# Design review: a nanobody against a Neptunitalea glutaredoxin domain

The nanobody covered a patch of the Neptunitalea glutaredoxin domain-containing protein where a helix, bearing both leucines and charged residues, lay beside a partly hydrophobic loop. All structures and binding outcomes described here were computed, and none was measured experimentally.

Target sequence: MVAQNLDHANEKIIVYGSSDCHYCIDTKAYLEDRNIAYVFFDIDINEKALKEMLGKLKNAGISLSSVAIPVIDKEGDIFMNDGDFEEFLEKLNQ

Starting nanobody: QVQLQESGGGLVQAGGSLRLSCAKSGRFRLILSKGWFRQAPGKEREFVAAIYAIGGGTNYADSVKGRFTILRDKGMNTAYLQMNSLEPEDTAVYYCAASSSETLTLSTVDFWGQGTQVTVSS

Folding the sequences together gives this model.
Amino acid sequence: MVAQNLDHANEKIIVYGSSDCHYCIDTKAYLEDRNIAYVFFDIDINEKALKEMLGKLKNAGISLSSVAIPVIDKEGDIFMNDGDFEEFLEKLNQ
Amino acid sequence: QVQLQESGGGLVQAGGSLRLSCAKSGRFRLILSKGWFRQAPGKEREFVAAIYAIGGGTNYADSVKGRFTILRDKGMNTAYLQMNSLEPEDTAVYYCAASSSETLTLSTVDFWGQGTQVTVSS
Repeated sequence: MVAQNLDHANEKIIVYGSSDCHYCIDTKAYLEDRNIAYVFFDIDINEKALKEMLGKLKNAGISLSSVAIPVIDKEGDIFMNDGDFEEFLEKLNQ
Repeated sequence: QVQLQESGGGLVQAGGSLRLSCAKSGRFRLILSKGWFRQAPGKEREFVAAIYAIGGGTNYADSVKGRFTILRDKGMNTAYLQMNSLEPEDTAVYYCAASSSETLTLSTVDFWGQGTQVTVSS
């Protein structure tokens, strides 16, 4: 297992996505509107974050061909925007 | 959904150069490999070149190695194929291809472009 050393250890919610993705923009706005702390990594430009996200998805048994962004790590719970965006947002509050 | 759009094809004399581009648009999907395949009339579609999201690696078909260079702009949104020293045997429809796999083969491609014609006259 390759160690992944990104500066995010203190945040309970990690958002992996792209700055050009409207769902990622909406997710950040949702969290900010509710004063929920998070860290965002742009996997288009941050290779360490991309590798970290891929490792978490594989460990969670998620097929890479079905991956959609944003991908969330909420205290070890890995989930993503894979269909119903409102349902995805509700999980962020749980 | 992902849309791939090629541009830059055309007619060129042998020894000439062309630069193809492939822009990704639409809904984001994970792309770990991107590149080009080509298909000449009456032949099967064949691999040309690939570039990878992790490590910045590239791969080329033997027939184009040293003459073609694949590049990408920021992330995997746009890829370019610089085609130098073109030969008549390079005449084909060139298809942009993208995959969520770290390998780019006919079986791993998730998304295809519509193709752009490259014609190399002698």

Residues are numbered sequentially along each chain, without an antibody numbering scheme. In the starting binder's CDR1 loop, Phe28 rested on target Ile69, while Leu30 and Leu32 met neighbouring hydrophobic residues. In CDR2, Ile54 and Gly55 lay along the target helix, and in CDR3, Ser100 touched target Ser65. Each mutant was made from the running best, initially this design.

## 1. Leu30 to Phe, Ala53 to His, Gly55 to Ile

Binder Leu30 had packed against target Leu54, Leu64 and Val67. Ala53 had grazed target Glu47 and Leu50, and the Gly55 backbone had hydrogen-bonded to that glutamate. The mutant was predicted to bind far more weakly and had no reliable pose. All three side chains grew, so crowding was plausible, but no single mutation could be blamed.

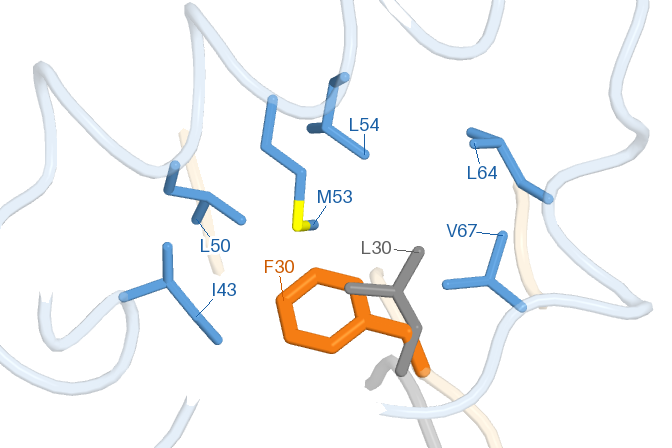
Leu30 to Phe near target Leu54, Leu64 and Val67, with the old side chain gray, the new one orange and target residues blue. These views use one predicted model apiece and draw its polar contacts as dashes; the text goes by what most predictions agree on, which may be fewer bonds.

## 2. Arg29 to Val

Binder Arg29 had made only glancing contact with target Val67 and Ala68. With valine, the design was predicted to bind more tightly and became the running best. Val29 touched those residues just as lightly, but neighbouring Phe28 gained packing against target Cys21 and a backbone-to-backbone hydrogen bond with target Ile69. Valine favors an extended backbone, which may have aligned CDR1 with the target loop.

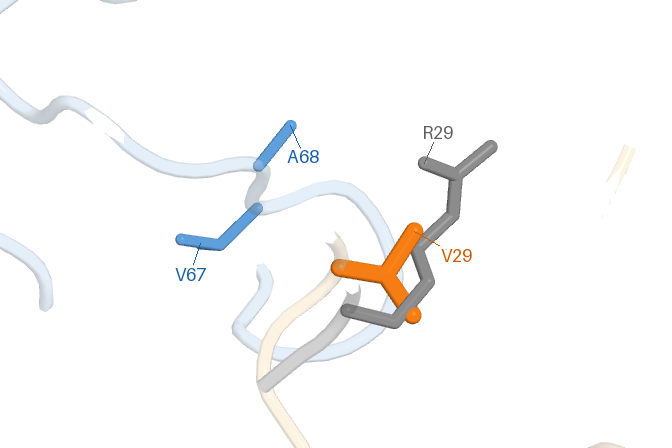
Arg29 to Val beside target Val67 and Ala68.

## 3. Arg27 to Pro, Val29 to Arg, Leu30 to Lys

Binder Arg27 had brushed target Ser66, Ala68 and Asn81, and Val29 had brushed target Val67 and Ala68. Leu30 had packed against target Leu64 and Val67, sharing a backbone hydrogen bond with the latter. This combination was predicted to bind much more weakly, and it could not be placed with confidence. Lysine in hydrophobic surroundings was a likely cost, though the proline and the reversal at 29 may have contributed.

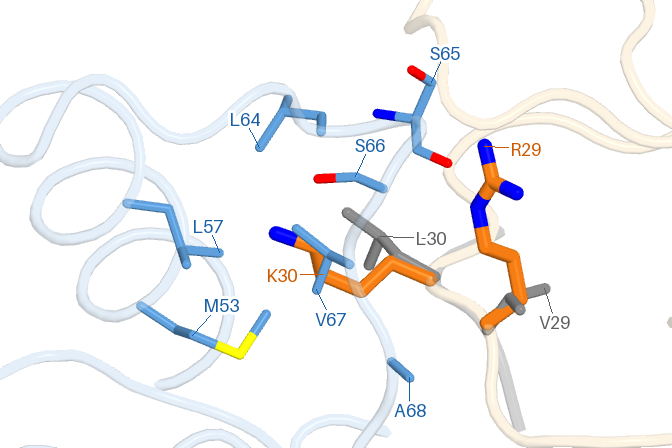
Leu30 to Lys and Val29 to Arg, overlaid on the earlier pose near target Leu64, Val67 and Ala68.

## 4. Arg27 to Lys, Ile54 to Pro, Gly55 to Pro

Binder Arg27 had skimmed target Ser66, Ala68 and Asn81, Ile54 had rested on target Leu50, and the Gly55 backbone had bonded to target Glu47. The mutant was predicted to bind more weakly and was dropped. Pro54 lay against target residues Asp44 through Glu47, and Pro55 touched the glutamate without hydrogen-bonding. New contacts elsewhere, including bonds from binder Arg72 and Asn77 to target Asp44 and Asp20, apparently did not make up for CDR2's original hold on the helix.

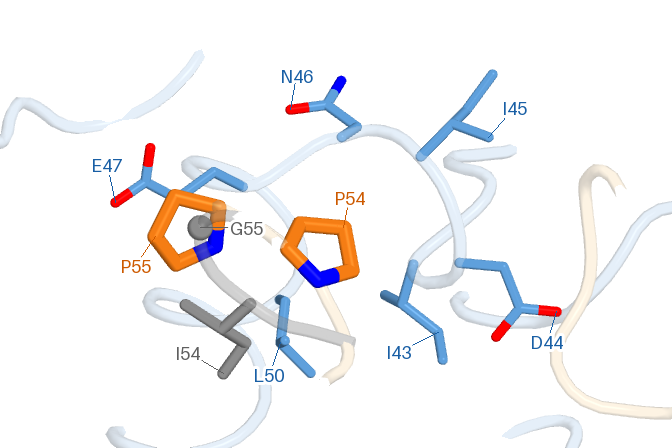
Ile54 to Pro and Gly55 to Pro near target Asp44, Glu47 and Leu50, with the old binder overlaid on the new pose.

## 5. Gly55 to Arg

Binder Gly55 had engaged target Glu47 through its backbone. Arginine there was predicted to make the design bind far more weakly, and no dependable pose emerged. Although arginine can pair with glutamate, the close backbone approach may have required glycine's small size or unusual flexibility.

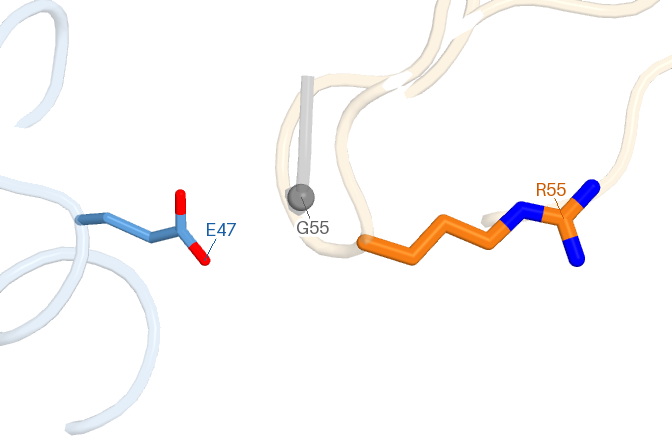
Gly55 to Arg, overlaid on the earlier pose beside target Glu47.

## 6. Ser100 to Asn

In the running best, binder Ser100 had lightly touched target Leu64 and Ser65. Predicted binding was essentially unchanged, so serine stayed. Asn100 packed against target Ser65, but CDR1 lost its backbone bonds to target Val67 and Ile69, along with Leu32's contact with target Leu50. The contacts did not explain why these changes balanced.

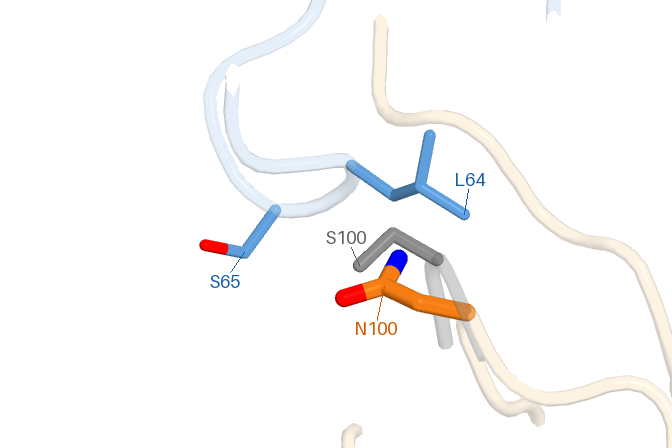
Ser100 to Asn beside target Leu64 and Ser65.

## 7. Leu30 to Asn

Binder Leu30 had nestled against target Leu64 and Val67, pairing backbones with the valine. The mutant was predicted to bind much more weakly, with no trustworthy placement. Asparagine is close to leucine in size, so the likelier problem was a polar amide among hydrophobic side chains.

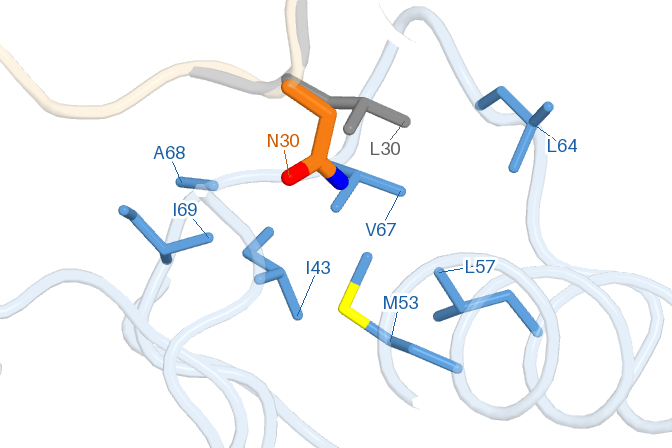
Leu30 to Asn, overlaid on the earlier pose among target Met53, Leu64 and Val67.

## 8. Phe28 to Asn

Binder Phe28 had packed against target Cys21 and Ile69 and hydrogen-bonded to the isoleucine backbone. Predicted to bind more tightly, this mutant became the running best, carrying Asn28 alongside Val29. Asparagine preserved those contacts, and binder Arg27 settled against target Ala68. The ring was evidently dispensable, and a smaller polar group may have better suited a site near target Asp20 and His22.

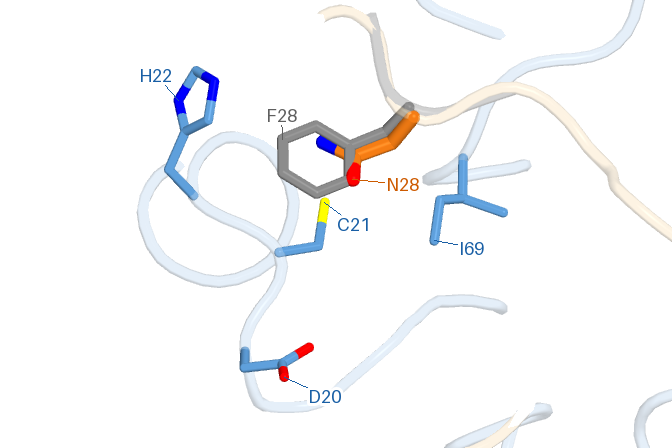
Phe28 to Asn near target Asp20, Cys21, His22 and Ile69.

## 9. Leu30 to Ala, Lys34 to Met, Asp110 to Gln

Binder Leu30 had contacted target Leu64 and Val67, whereas Lys34 and Asp110 had no consistent target partner. The mutant was predicted to bind far more weakly and was set aside. In a shifted pose, Ala30 kept the backbone bond to target Val67, Gln110 bonded to target Ser66, and binder Lys24 and Met76 engaged target Asp44. However, CDR1 lost packing against target Cys21, Ala68 and Ile69. That loss may have mattered, but the mutations' effects could not be separated.

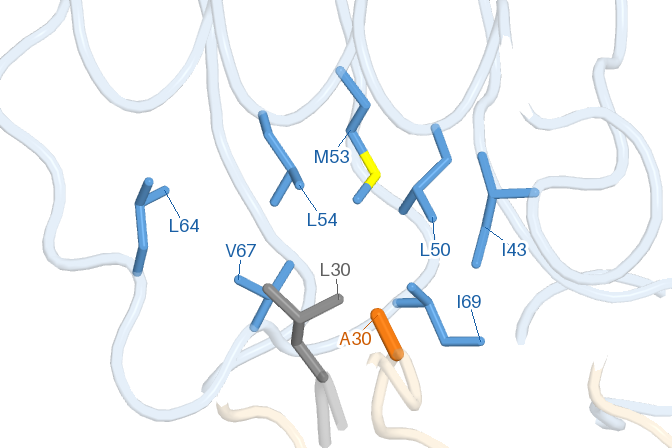
Leu30 to Ala among target Met53, Leu64 and Val67.

## 10. Arg27 to Asn, Leu30 to Ala, Tyr52 to Leu

Binder Arg27 had rested on target Ala68 and bonded to the backbone of target Asn81. Leu30 had contacted target Leu64 and Val67, while Tyr52 had no lasting contact. The mutant was predicted to bind more tightly, and all three mutations entered the running best.

The pose shifted. Asn27 hydrogen-bonded to target Asp44, binder Lys24 formed a salt bridge with that aspartate, and the binder's Gly26 backbone bonded to target Asp20. Ala30 kept its packing and backbone bond with target Val67, and Leu52 made no steady contact. Polar bonds to the aspartates may have outweighed lost packing against target Cys21, Leu54 and Ile69. No mutation earned sole credit, and since mutant 9 also carried Ala30, the accompanying changes mattered.

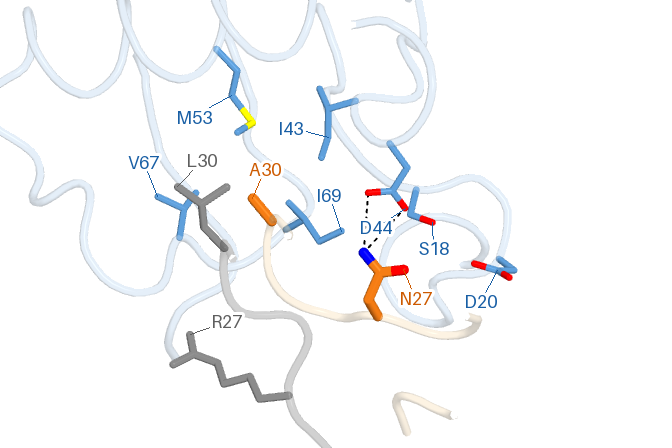
Leu30 to Ala and Arg27 to Asn near target Asp20, Asp44 and Val67.

## 11. Gly26 to Asp

The backbone of binder Gly26 had bonded to target Asp20. The aspartate mutant was predicted to bind more weakly. Asp26 packed against and hydrogen-bonded to target His22, but the bond to target Asp20 vanished, as did the one from binder Asn27 to target Asp44. An added side chain, especially an acidic one, may have displaced the loop from these aspartates.

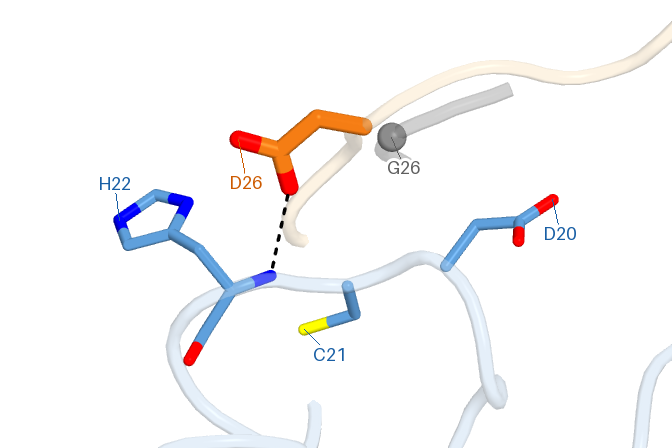
Gly26 to Asp beside target Asp20, Cys21 and His22.

## 12. Gly26 to Ile

Binder Gly26, backbone-bonded to target Asp20, was next given a hydrophobic side chain. This mutant too was predicted to bind more weakly. Ile26 only grazed target Asp20 and His22, and the same bonds to the target aspartates disappeared. Similar losses from such different residues suggested a need for glycine's compactness or flexibility, beyond any effect of charge.

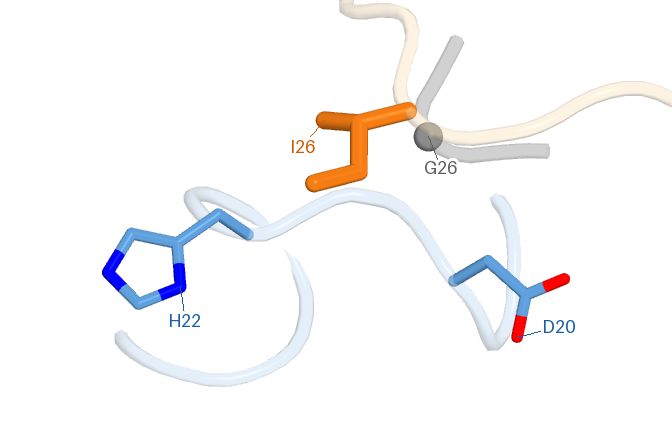
Gly26 to Ile beside target Asp20 and His22.

## 13. Asn27 to Glu, Gly55 to Asp, Ser100 to Thr

Binder Asn27 and Gly55 had hydrogen-bonded to target Asp44 and Glu47, respectively, and Ser100 had lain against target Ser66. The resulting design was predicted to bind far more weakly. Glu27 brought negative charge close to target Asp44, Asp55 scarcely reached target Glu47, and Thr100 kept the serine's contact. Replacing hydrogen-bond partners with like charges probably cost more than binder Asn28 gained at target Cys21, His22 and Tyr23, though no mutation was isolated.

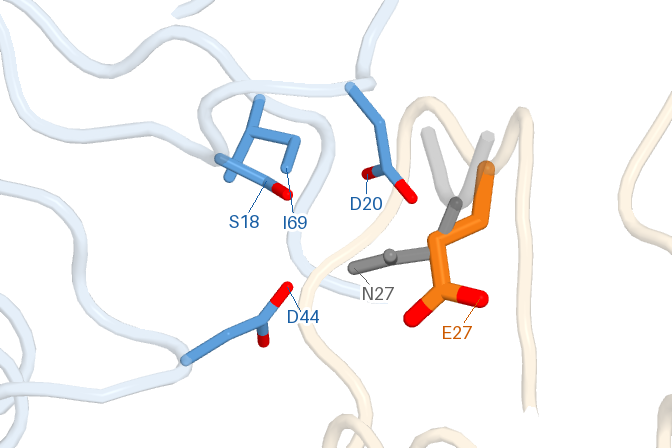
Asn27 to Glu near target Ser18, Asp20 and Asp44.

## 14. Ala53 to Pro, Gly55 to Ser, Ser100 to Arg

Binder Ala53 had skimmed target Glu47 and Leu50, Gly55 had bonded to that glutamate, and Ser100 had touched target Ser66. The mutant was predicted to bind much more weakly and yielded no convincing pose. Proline and serine could have reshaped CDR2, or arginine could have crowded the target loop, but the cause remained unresolved.

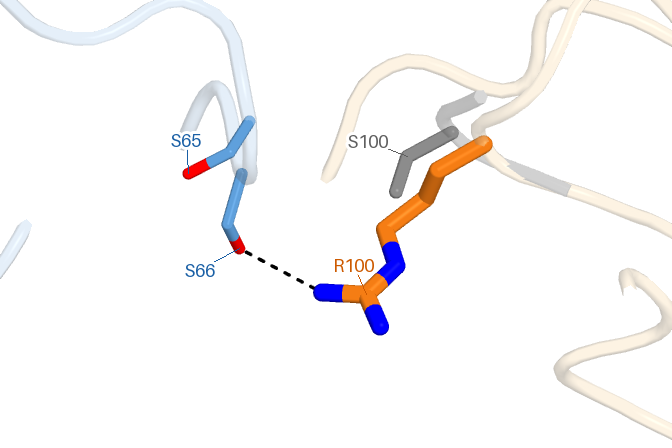
Ser100 to Arg near target Ser65 and Ser66.

## 15. Ile54 to Leu

Binder Ile54 had packed against Leu50 and Lys51 on the target helix. Despite the conservative swap, the mutant was predicted to bind far more weakly, and its placement was uncertain. With size and hydrophobicity nearly unchanged, isoleucine's branching next to the backbone probably mattered for fit or for the shape of CDR2.

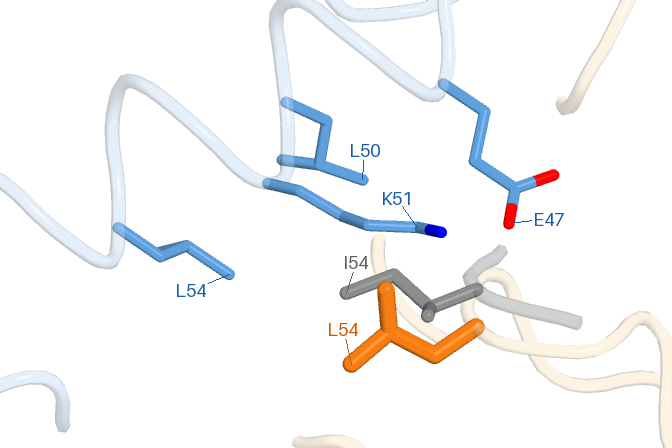
Ile54 to Leu, overlaid on the earlier pose beside target Leu50 and Lys51.

## 16. Gly55 to Arg

Binder Gly55, still backbone-bonded to target Glu47, was changed to arginine in the updated running best. As in mutant 5, the design was predicted to bind much more weakly and lacked a reliable pose. The same result in two backgrounds strengthened the inference that this turn could not accommodate a large side chain.

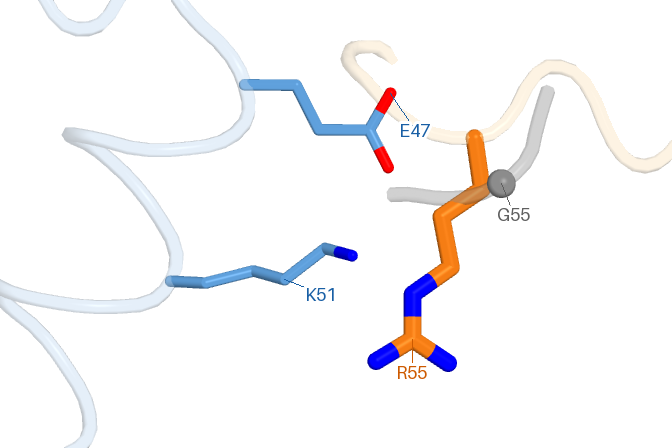
Gly55 to Arg, overlaid on the earlier pose near target Glu47 and Lys51.

## 17. Ala30 to Ile

Binder Ala30 had touched target Val67 and paired with its backbone. With isoleucine, the nanobody was predicted to bind far more weakly. Ile30 packed against target Met53 and Val67 but lost the backbone bond, and binder Lys24, Val29 and Ser100 lost packing. Leucine had kept this bond in the earlier pose, so isoleucine's branching, or limited room after the shift, was a likelier cause than size alone.

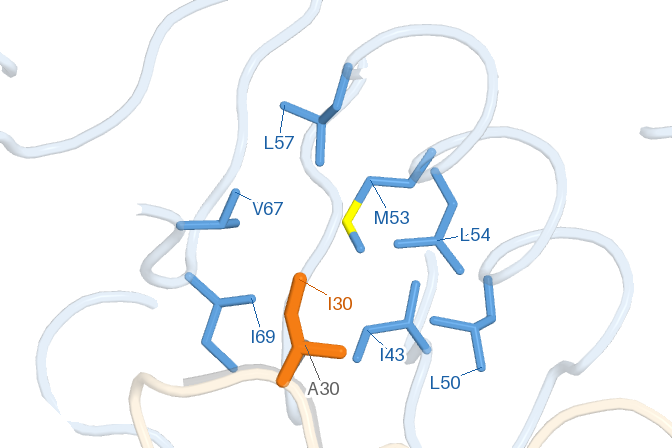
Ala30 to Ile among target Met53, Val67 and Ile69.

## 18. Ala53 to Tyr

Binder Ala53 had made only faint contact with target Glu47 and Leu50. The tyrosine mutant was predicted to bind much more weakly. Tyr53 packed against target Ile43, Asp44, Glu47 and Leu50 and hydrogen-bonded to the nearby backbone. However, binder Arg72 lost its salt bridge with target Glu47, and binder Lys24 its packing against target Asp44. The ring seemed to gain contacts by displacing more valuable ones.

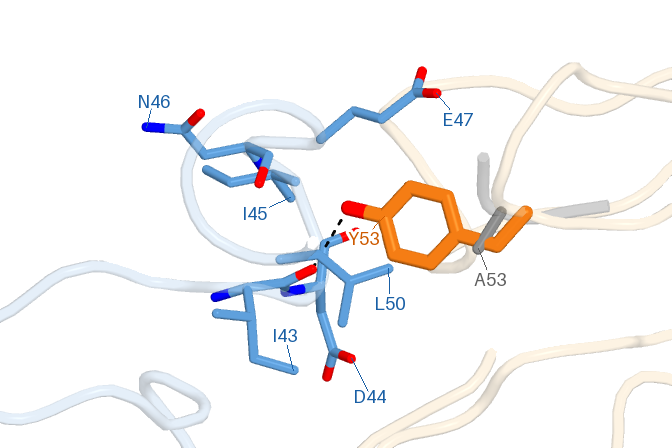
Ala53 to Tyr near target Ile43, Asp44, Glu47 and Leu50.

## The best design and what the predictions favored

Mutant 10 was the overall best and was predicted to bind far more tightly than the start. It carried Arg27 to Asn, Phe28 to Asn, Arg29 to Val, Leu30 to Ala and Tyr52 to Leu.

Final nanobody: QVQLQESGGGLVQAGGSLRLSCAKSGNNVAILSKGWFRQAPGKEREFVAAILAIGGGTNYADSVKGRFTILRDKGMNTAYLQMNSLEPEDTAVYYCAASSSETLTLSTVDFWGQGTQVTVSS

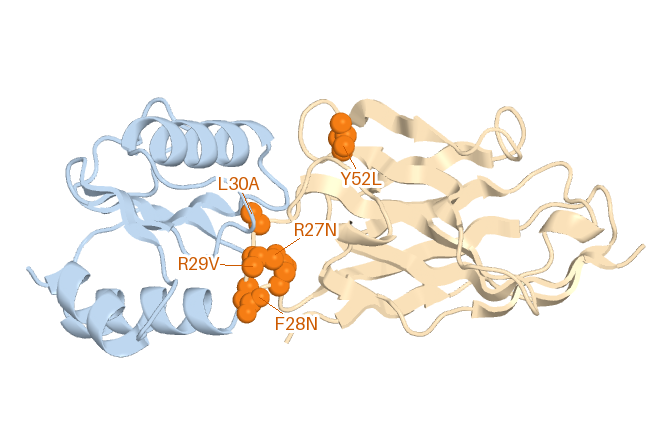
The final complex, with the target pale blue, the binder pale orange and side chains that differ from the start as orange spheres.

The predictions favored a CDR1 whose backbone paired with target Ile69 and Val67 through binder positions 28 and 30. Compact, polar Asn28 and branched Val29 each helped as single mutations. Position 30 suited a nonpolar residue that preserved the pairing, alanine in the final pose.

The target's acidic residues were best met by neutral hydrogen-bond partners and well-placed positive charges. Binder Gly26 engaged target Asp20; binder Asn27, framework Lys24 and the Met76 backbone engaged target Asp44; and binder Gly55 and framework Arg72 engaged target Glu47. Hydrophobic binder Leu32 and Ile54 covered target Leu50, while small Ser100 lay against target Ser66. Leu32 and the framework contacts were never mutated, so their importance was inferred from the models.

The predictions argued for keeping glycine at binder positions 26 and 55 and isoleucine at 54. They disfavored asparagine or isoleucine at 30, a bulky ring at 53 and, less certainly, acidic side chains facing target Asp44 and Glu47, and they gave little reward for extra contacts gained at the expense of existing backbone bonds and salt bridges.